# Shaping a minibinder for a galactosyltransferase domain

The target is a galactosyltransferase C-terminal domain-containing protein from Verrucomicrobiota, possibly represented here by a single domain.

Target sequence: MGIHGAITRASGDYVVLLDGDCVPHPRFVEDHAVLAEPGCWVQGRRSFINVTHVPDYATGGVGFISWWLRGRSSGLFKGIRWPVPWVRRDRGQRGIIGCNMGIWRSDLVSVNGFDEAFEGWGLEDSDLGNRLYHLGLDRKLVYGRAVIHHLNHRQISRDQLPQNQDRLRNMKEHKTVACALGLRGHVKGDE

Our starting point is a 63-residue minibinder: MKKKIIYGINFYSEKTKKKIYIIPTEINEKKFIIFLKSQRPYLKNVEVDPEQEEVKKIIKKIL

Predicted starting complex, target first:
């Protein structure tokens, strides 16, 4: 039972995707709830931490700045929950990260969720975002709200996903909205 | 495509009156506990998928 199984069982209006190696700020859920807006999907950001003791939650203030000054974090602007959020609406197709996304359930259904033709690591989140763009949604790029800190400090090599890169290029060229192998394959009786 | 158990948790936002479904991906039990601890003040108001009894057990351990 994969992510599509979880999506088909969702009773909530709004779906938030969060990578399991990320620690959210205590207000993460409320921040996404406030940011949710019809006609948009939310791209939250992430900052990287390298600490000896994993915190119970992402600190979005002076604690994070202290880590940054000591070389224990990166993405300073992304890692602070500012008093006023900075939200930009765009039609961007670059810089999509799957570890912090908010999407209306109906919009996920419209694009048929993630494209299961993408195998291994990489680009399935970019493909999803691109298809949301083709659906006509704006992206809300958010700083200072829905803050998460990424626990993994090692860079993972992404040098060899040529098949997924080709798949993404093809989806962009065809302006695909709903992928062929996706969410509908996990709904009982939906043939 | 890999079959993994993916936890889904419904949180209710009193401020916005929205039900927010959080899906933490690529998670093991240790990482899931970190996620749940981060949201500890809201754990009493969550709704868990009926088919994921293991999640209820994990929440009980935290509370």
């Amino acid at each position: 039972m994969g992510i599509h199984g979880a999506i088909t069982r969702a009773s909530g209006d709004y779906v938030v995707l969060l990578d399991g190696d990320c620690v959210p700020h205590p207000r993460f859920v409320e921040d996404h709830a406030v940011l949710a807006e019809p006609g948009c999907w939310v791209q939250g950001r992430r900052s990287f931490i390298n600490v000896t003791h994993v915190p119970d939650y992402a600190t979005g203030g002076v604690g994070f700045i202290s880590w940054w000054l000591r070389g224990r974090s990166s993405g300073l602007f992304k890692g602070i929950r500012w008093p006023v959020p900075w939200v930009r609406r765009d039609r961007g197709q670059r810089g999509i990260i799957g570890c912090n996304m908010g999407i209306w359930r109906s919009d996920l259904v419209s694009v048929n969720g993630f494209d299961e033709a993408f195998e291994g690591w990489g680009l399935e989140d970019s493909d999803l975002g691109n298809r949301l763009y083709h659906l006509g949604l704006d992206r809300k790029l958010v700083y200072g709200r829905a803050v998460i800190h990424h626990l993994n400090h090692r860079q993972i090599s992404r040098d060899q996903l040529p098949q997924n890169q080709d798949r993404l290029r093809n989806m962009k060229e065809h302006k695909t909205v709903a992928c062929a192998l996706g969410l509908r394959g996990h709904v009982k009786g939906d043939e | 495509m890999k079959k993994k158990i993916i936890y889904g948790i419904n949180f209710y936002s009193e401020k916005t009156k929205k039900k927010i479904y959080i899906i933490p991906t690529e998670i093991n039990e240790k990482k899931f506990i970190i996620f749940l601890k981060s949201q500890r003040p809201y754990l009493k108001n969550v709704e868990v998928d009926p088919e994921q009894e293991e999640v209820k057990k994990i929440i009980k351990k935290i509370l």

The site comprises the target's strand from Tyr14 to Asp19, the helices around Ala6 and Ala33, and neighbouring loops. All structures and outcomes here are computed, with none measured experimentally. Residues belong to the binder unless marked as the target's.

## 1. Positions 5 and 20

Would p.Ile5Tyr with p.Ile20Glu be a gain or a loss for binding? A large predicted loss, so we keep the starting design.

Ile5 has no stable target contact, while Ile20, in the binder's second strand, rests against target Tyr14, Val29 and Ala33. The mutant cannot be docked reliably. Burying a charge in that hydrophobic patch is a plausible cause, though Tyr5 may contribute.

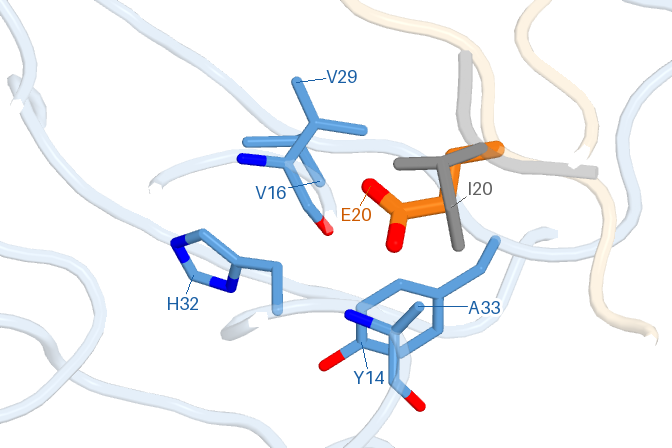
p.Ile20Glu near target Tyr14, Val29 and Ala33, with the old side chain gray, the new one orange and target residues blue. Throughout, dashed lines are the polar contacts of just the one model drawn; the text goes by what most predictions agree on, which may be fewer bonds.

## 2. Positions 30 and 31

What is the net effect of p.Lys30Glu and p.Lys31Glu? A predicted gain in binding, making this the running best.

Both sit in the binder's helix, where position 30 makes no lasting contact either way. Lys31 lies against target Asp21, whereas Glu31 meets target Gly20, and Thr25 picks up target Ile3. These small shifts do not clearly explain the gain.

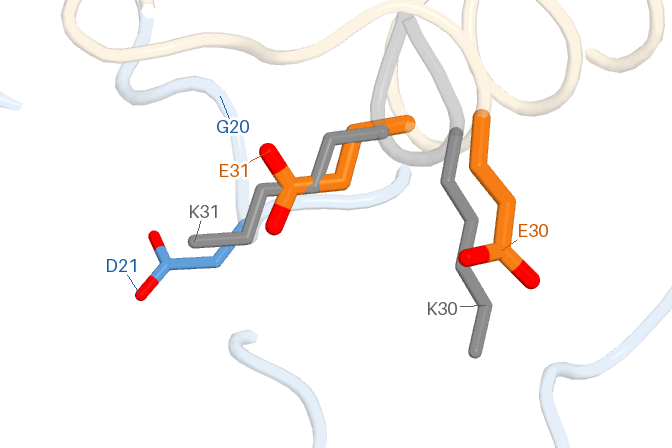
p.Lys30Glu and p.Lys31Glu with target Gly20 and Asp21.

## 3. Positions 18 and 47

Do p.Lys18Gln and p.Glu47Arg leave affinity intact? No, predicted affinity drops sharply, and both are discarded.

Lys18, in the second strand, hydrogen-bonds to the backbone of target Ala33 and Ala36; the shorter, neutral glutamine only brushes them. In the third strand, Glu47 grazes target Ser11 and Arg47 loses touch. Lysine's reach and charge probably suit those backbone carbonyls.

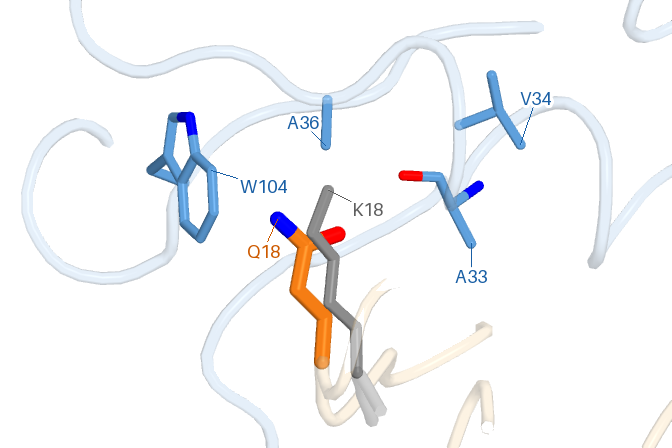
p.Lys18Gln beside target Ala33, Ala36 and Trp104.

## 4. Positions 21 and 34

Would p.Tyr21Glu with p.Ile34Glu help or hurt binding? It is predicted to hurt, so the running best stands.

Glu21 keeps tyrosine's backbone pairing with the target strand and gains hydrogen bonds to target Ser11 and Gly12, but gives up target Ala6. In the helix, Glu34 loses isoleucine's contacts with target Val23 and Val54. Both charges land by nonpolar surfaces, which likely suit them poorly.

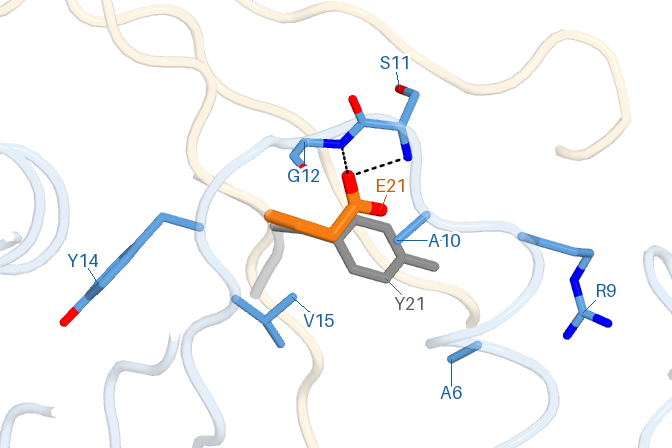
p.Tyr21Glu among target Ala6, Ala10, Ser11, Gly12 and Val15.

## 5. Positions 47 and 49

What is the net effect of p.Glu47Asp and p.Asp49Phe? A net loss in modelled binding, and neither is kept.

Asp49, in a loop, forms a salt bridge with target Arg9, which uncharged phenylalanine merely skims. Asp47 loses glutamate's faint contact with target Ser11. The broken charge pair seems the likelier cost.

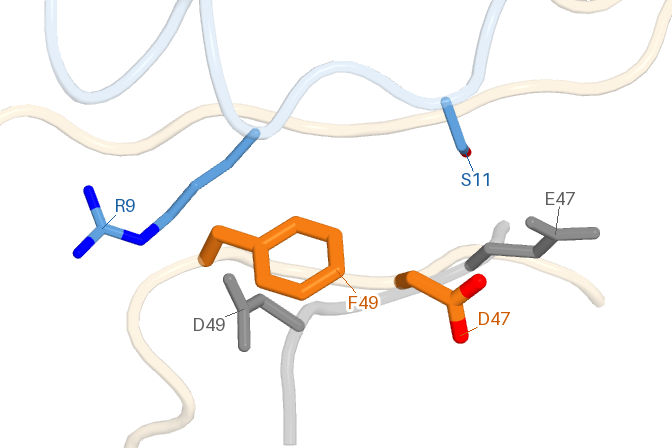
p.Asp49Phe and p.Glu47Asp near target Arg9 and Ser11.

## 6. Positions 21 and 25

Is affinity unchanged by p.Tyr21Leu and p.Thr25Lys? No, predicted affinity increases, and both join the running best.

Leu21 lets go of target Ala6 but retains the backbone pairing and hydrophobic contact with target Ala10 and Val15. Further along the strand, Thr25 hydrogen-bonds to target Asp19; Lys25 makes this a salt bridge and reaches the backbone of target Gly98. Complementary charge may help, although we cannot separate the substitutions.

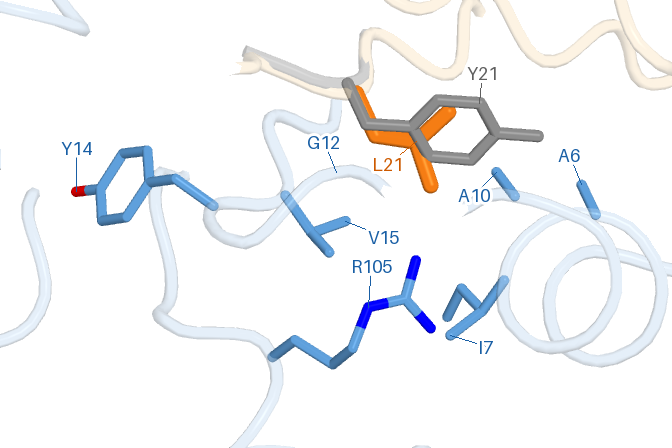
p.Tyr21Leu beside target Ala6, Ile7, Ala10 and Val15.

## 7. Positions 10 and 24

Would p.Asn10Asp with p.Pro24Ile be a gain or a loss? A predicted gain, and we carry both forward.

In the first strand, Asn10 hydrogen-bonds to the backbone of target Gly12. Asp10 adds the side chain and backbone of target Ser11, a good setting for a carboxylate that accepts hydrogen bonds. Ile24 has less contact with target Leu18 than proline does, but may fit a strand better.

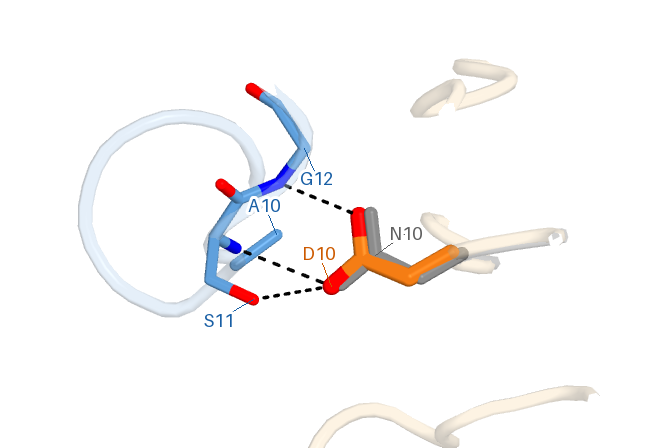
p.Asn10Asp at target Ala10, Ser11 and Gly12.

## 8. Positions 10 and 49

What happens to binding with p.Asp10Lys and p.Asp49Ser? The prediction is a net loss, so both aspartates stay.

Lys10 still hydrogen-bonds to target Ser11 but loses the backbone bonds to that loop. Ser49 abandons the salt bridge with target Arg9, as phenylalanine did. Either missing carboxylate could account for the decline.

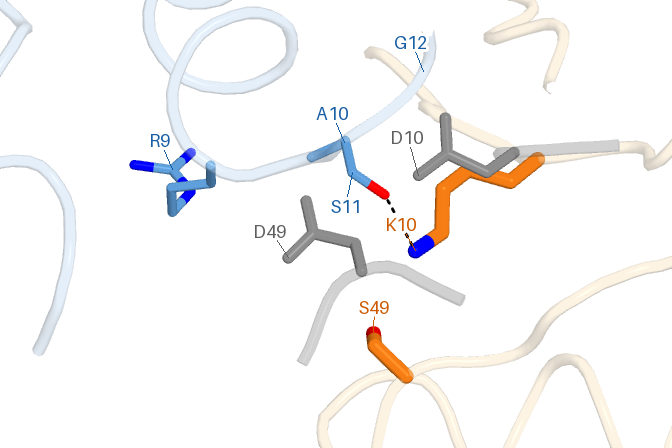
p.Asp10Lys and p.Asp49Ser near target Arg9, Ser11 and Gly12.

## 9. Positions 15 and 39

Does affinity survive p.Lys15Glu and p.Gln39Glu intact? No, computed affinity falls steeply, and we drop the mutant.

Lys15, in a loop, forms a salt bridge with target Glu30; Glu15 puts like charges together. In the helix, Glu39 stays against target Pro26 but loses glutamine's hydrogen bond to the backbone of target His25. Repulsion and a missing donor probably both count.

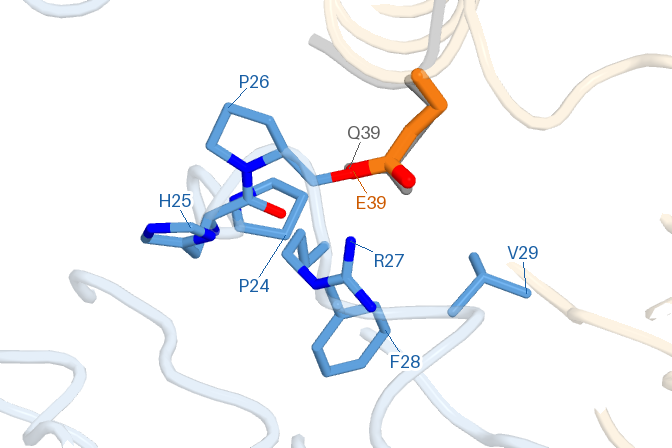
p.Gln39Glu beside target His25 and Pro26.

## 10. Positions 26 and 35

Would binding gain or lose from p.Glu26Asp with p.Phe35Ile? It loses in the model, leaving the running best unchanged.

Strand position 26 stays peripheral, grazing target Gly20 and now Arg154. In the helix, Ile35 keeps phenylalanine's partners, target Leu18 and Pro24, and adds Gly20. Local contacts explain little, though Lys15 and Tyr42 lose their polar bonds to target Glu30.

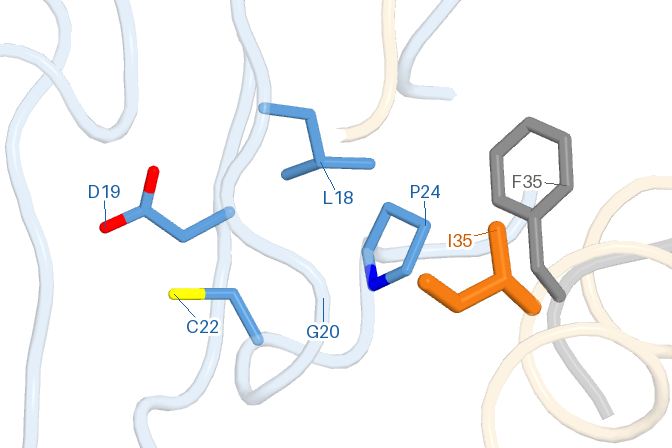
p.Phe35Ile near target Leu18, Gly20 and Pro24.

## 11. Positions 20 and 23

What is the net result of p.Ile20Met and p.Ile23Pro? A large loss in predicted binding, so both isoleucines remain.

Met20 preserves isoleucine's contacts and adds target His32. Ile23 pairs its backbone with target Val16 and Leu18 and nestles against target Ile3, Ala6, Ile7 and Leu17. Pro23 loses the pairing and much of that packing. Lacking a backbone NH, proline probably disrupts the shared sheet.

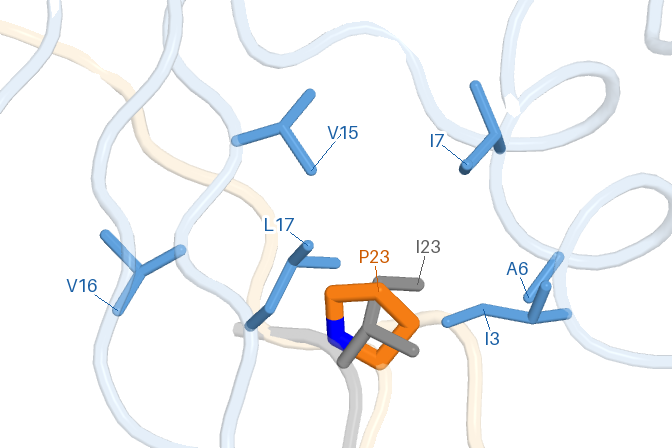
p.Ile23Pro among target Ile3, Ala6, Ile7, Val16 and Leu17.

## 12. Positions 13 and 39

Do p.Ser13Trp and p.Gln39Thr preserve affinity? No, it is predicted to drop, and neither is retained.

Ser13, in the first strand, hardly reaches target Ala33; tryptophan lies against it and target Glu30, perhaps crowding out Lys15, whose salt bridge disappears. The shorter Thr39 loses the hydrogen bond to target His25. Added bulk apparently fails to compensate.

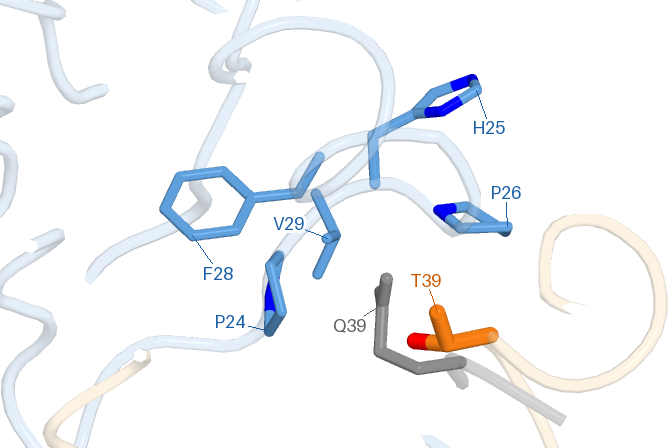
p.Gln39Thr near target His25, Pro26 and Val29.

## 13. Positions 22 and 24

Would p.Ile22Met with p.Ile24Leu be a gain or a loss? A large predicted loss, and we set both aside.

Ile22 sits against target Val16 and Val29, while Ile24 skims target Leu18. The mutant shifts position, and neither new residue holds a contact. Isoleucine's branching near the backbone favors strands, which may explain why such conservative substitutions matter.

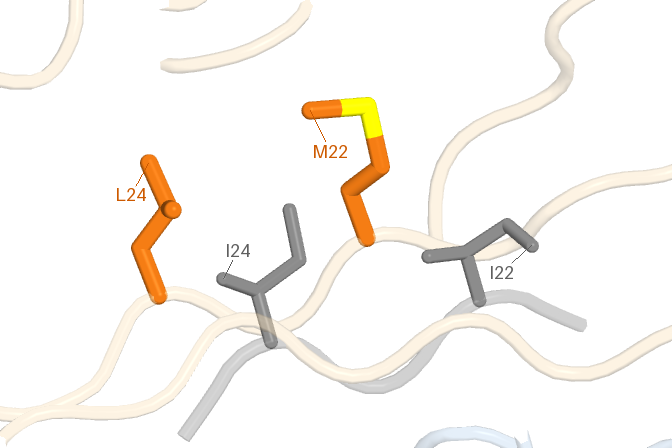
p.Ile22Met and p.Ile24Leu, with the old binder overlaid on the new pose and no target residue near enough to draw.

## 14. Positions 27 and 51

What net effect do p.Ile27Val and p.Glu51Tyr have? Computed binding weakens, so the running best holds.

At the second strand's end, valine touches target Gly20 just as isoleucine does. In a loop, Tyr51 still lies against target Arg9 but cannot replace glutamate's salt bridge. Charge again seems to matter beside this arginine.

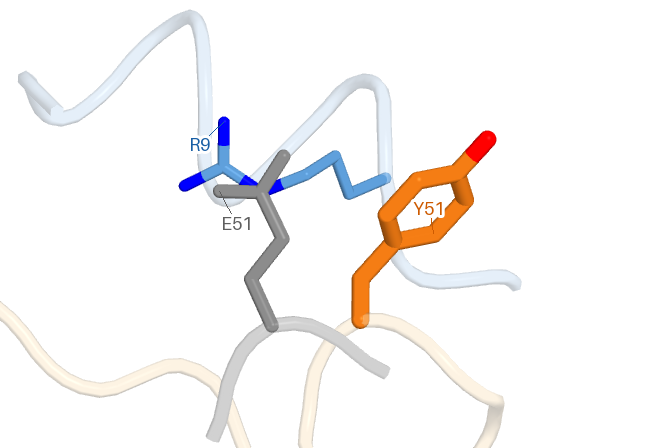
p.Glu51Tyr beside target Arg9.

## 15. Positions 10 and 42

Do p.Asp10Asn and p.Tyr42Asp leave affinity intact? No, predicted affinity drops greatly, and neither is adopted.

Returning to Asn10 forfeits the hydrogen bonds to target Ser11. In the helix, Tyr42 hydrogen-bonds to target Glu30, whereas Asp42 makes no lasting contact, and Lys15's salt bridge also goes. An acid is probably a poor neighbour for that glutamate.

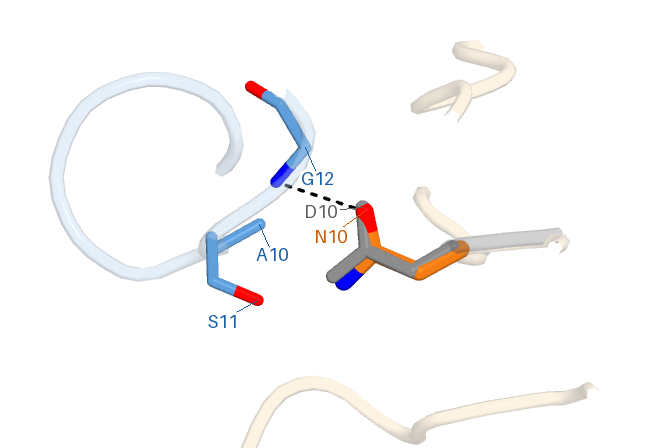
p.Asp10Asn at target Ala10, Ser11 and Gly12.

## What this target wants

The best design is mutant 7, predicted to bind far better than the start, with a confidently modelled interface. It carries p.Asn10Asp, p.Tyr21Leu, p.Pro24Ile, p.Thr25Lys, p.Lys30Glu and p.Lys31Glu.

Final sequence: MKKKIIYGIDFYSEKTKKKILIIIKEINEEEFIIFLKSQRPYLKNVEVDPEQEEVKKIIKKIL

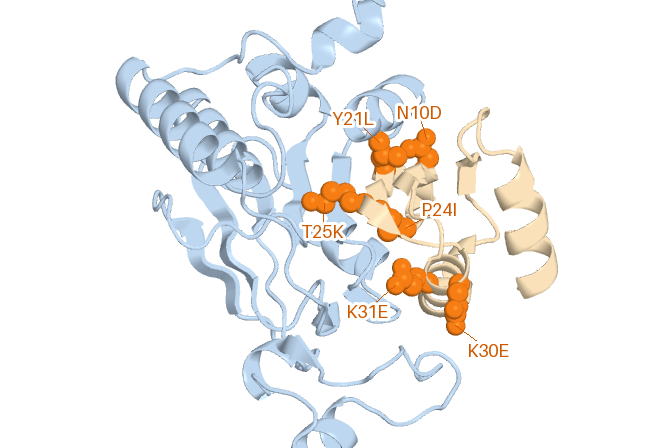
The final complex, with the target pale blue, the binder pale orange and side chains that differ from the start as orange spheres.

Because substitutions came in pairs, individual preferences are inferences. The predictions favor a binder strand, positions 19 to 25, paired with the target's strand and hydrophobic at 20 to 23, with Ile34 and Phe35 covering nonpolar surface nearby.

Around that core, they favor matched polar partners: Lys15 and Tyr42 for target Glu30, Lys25 for target Asp19, acids at 49 and 51 for target Arg9, and Asp10 for target Ser11 and Gly12. Long hydrogen-bond donors, Lys18 and Gln39, serve the target's backbone.

They disfavor proline within the paired strand, charges on hydrophobic patches, acids facing target Glu30, and trading a salt bridge for bulk.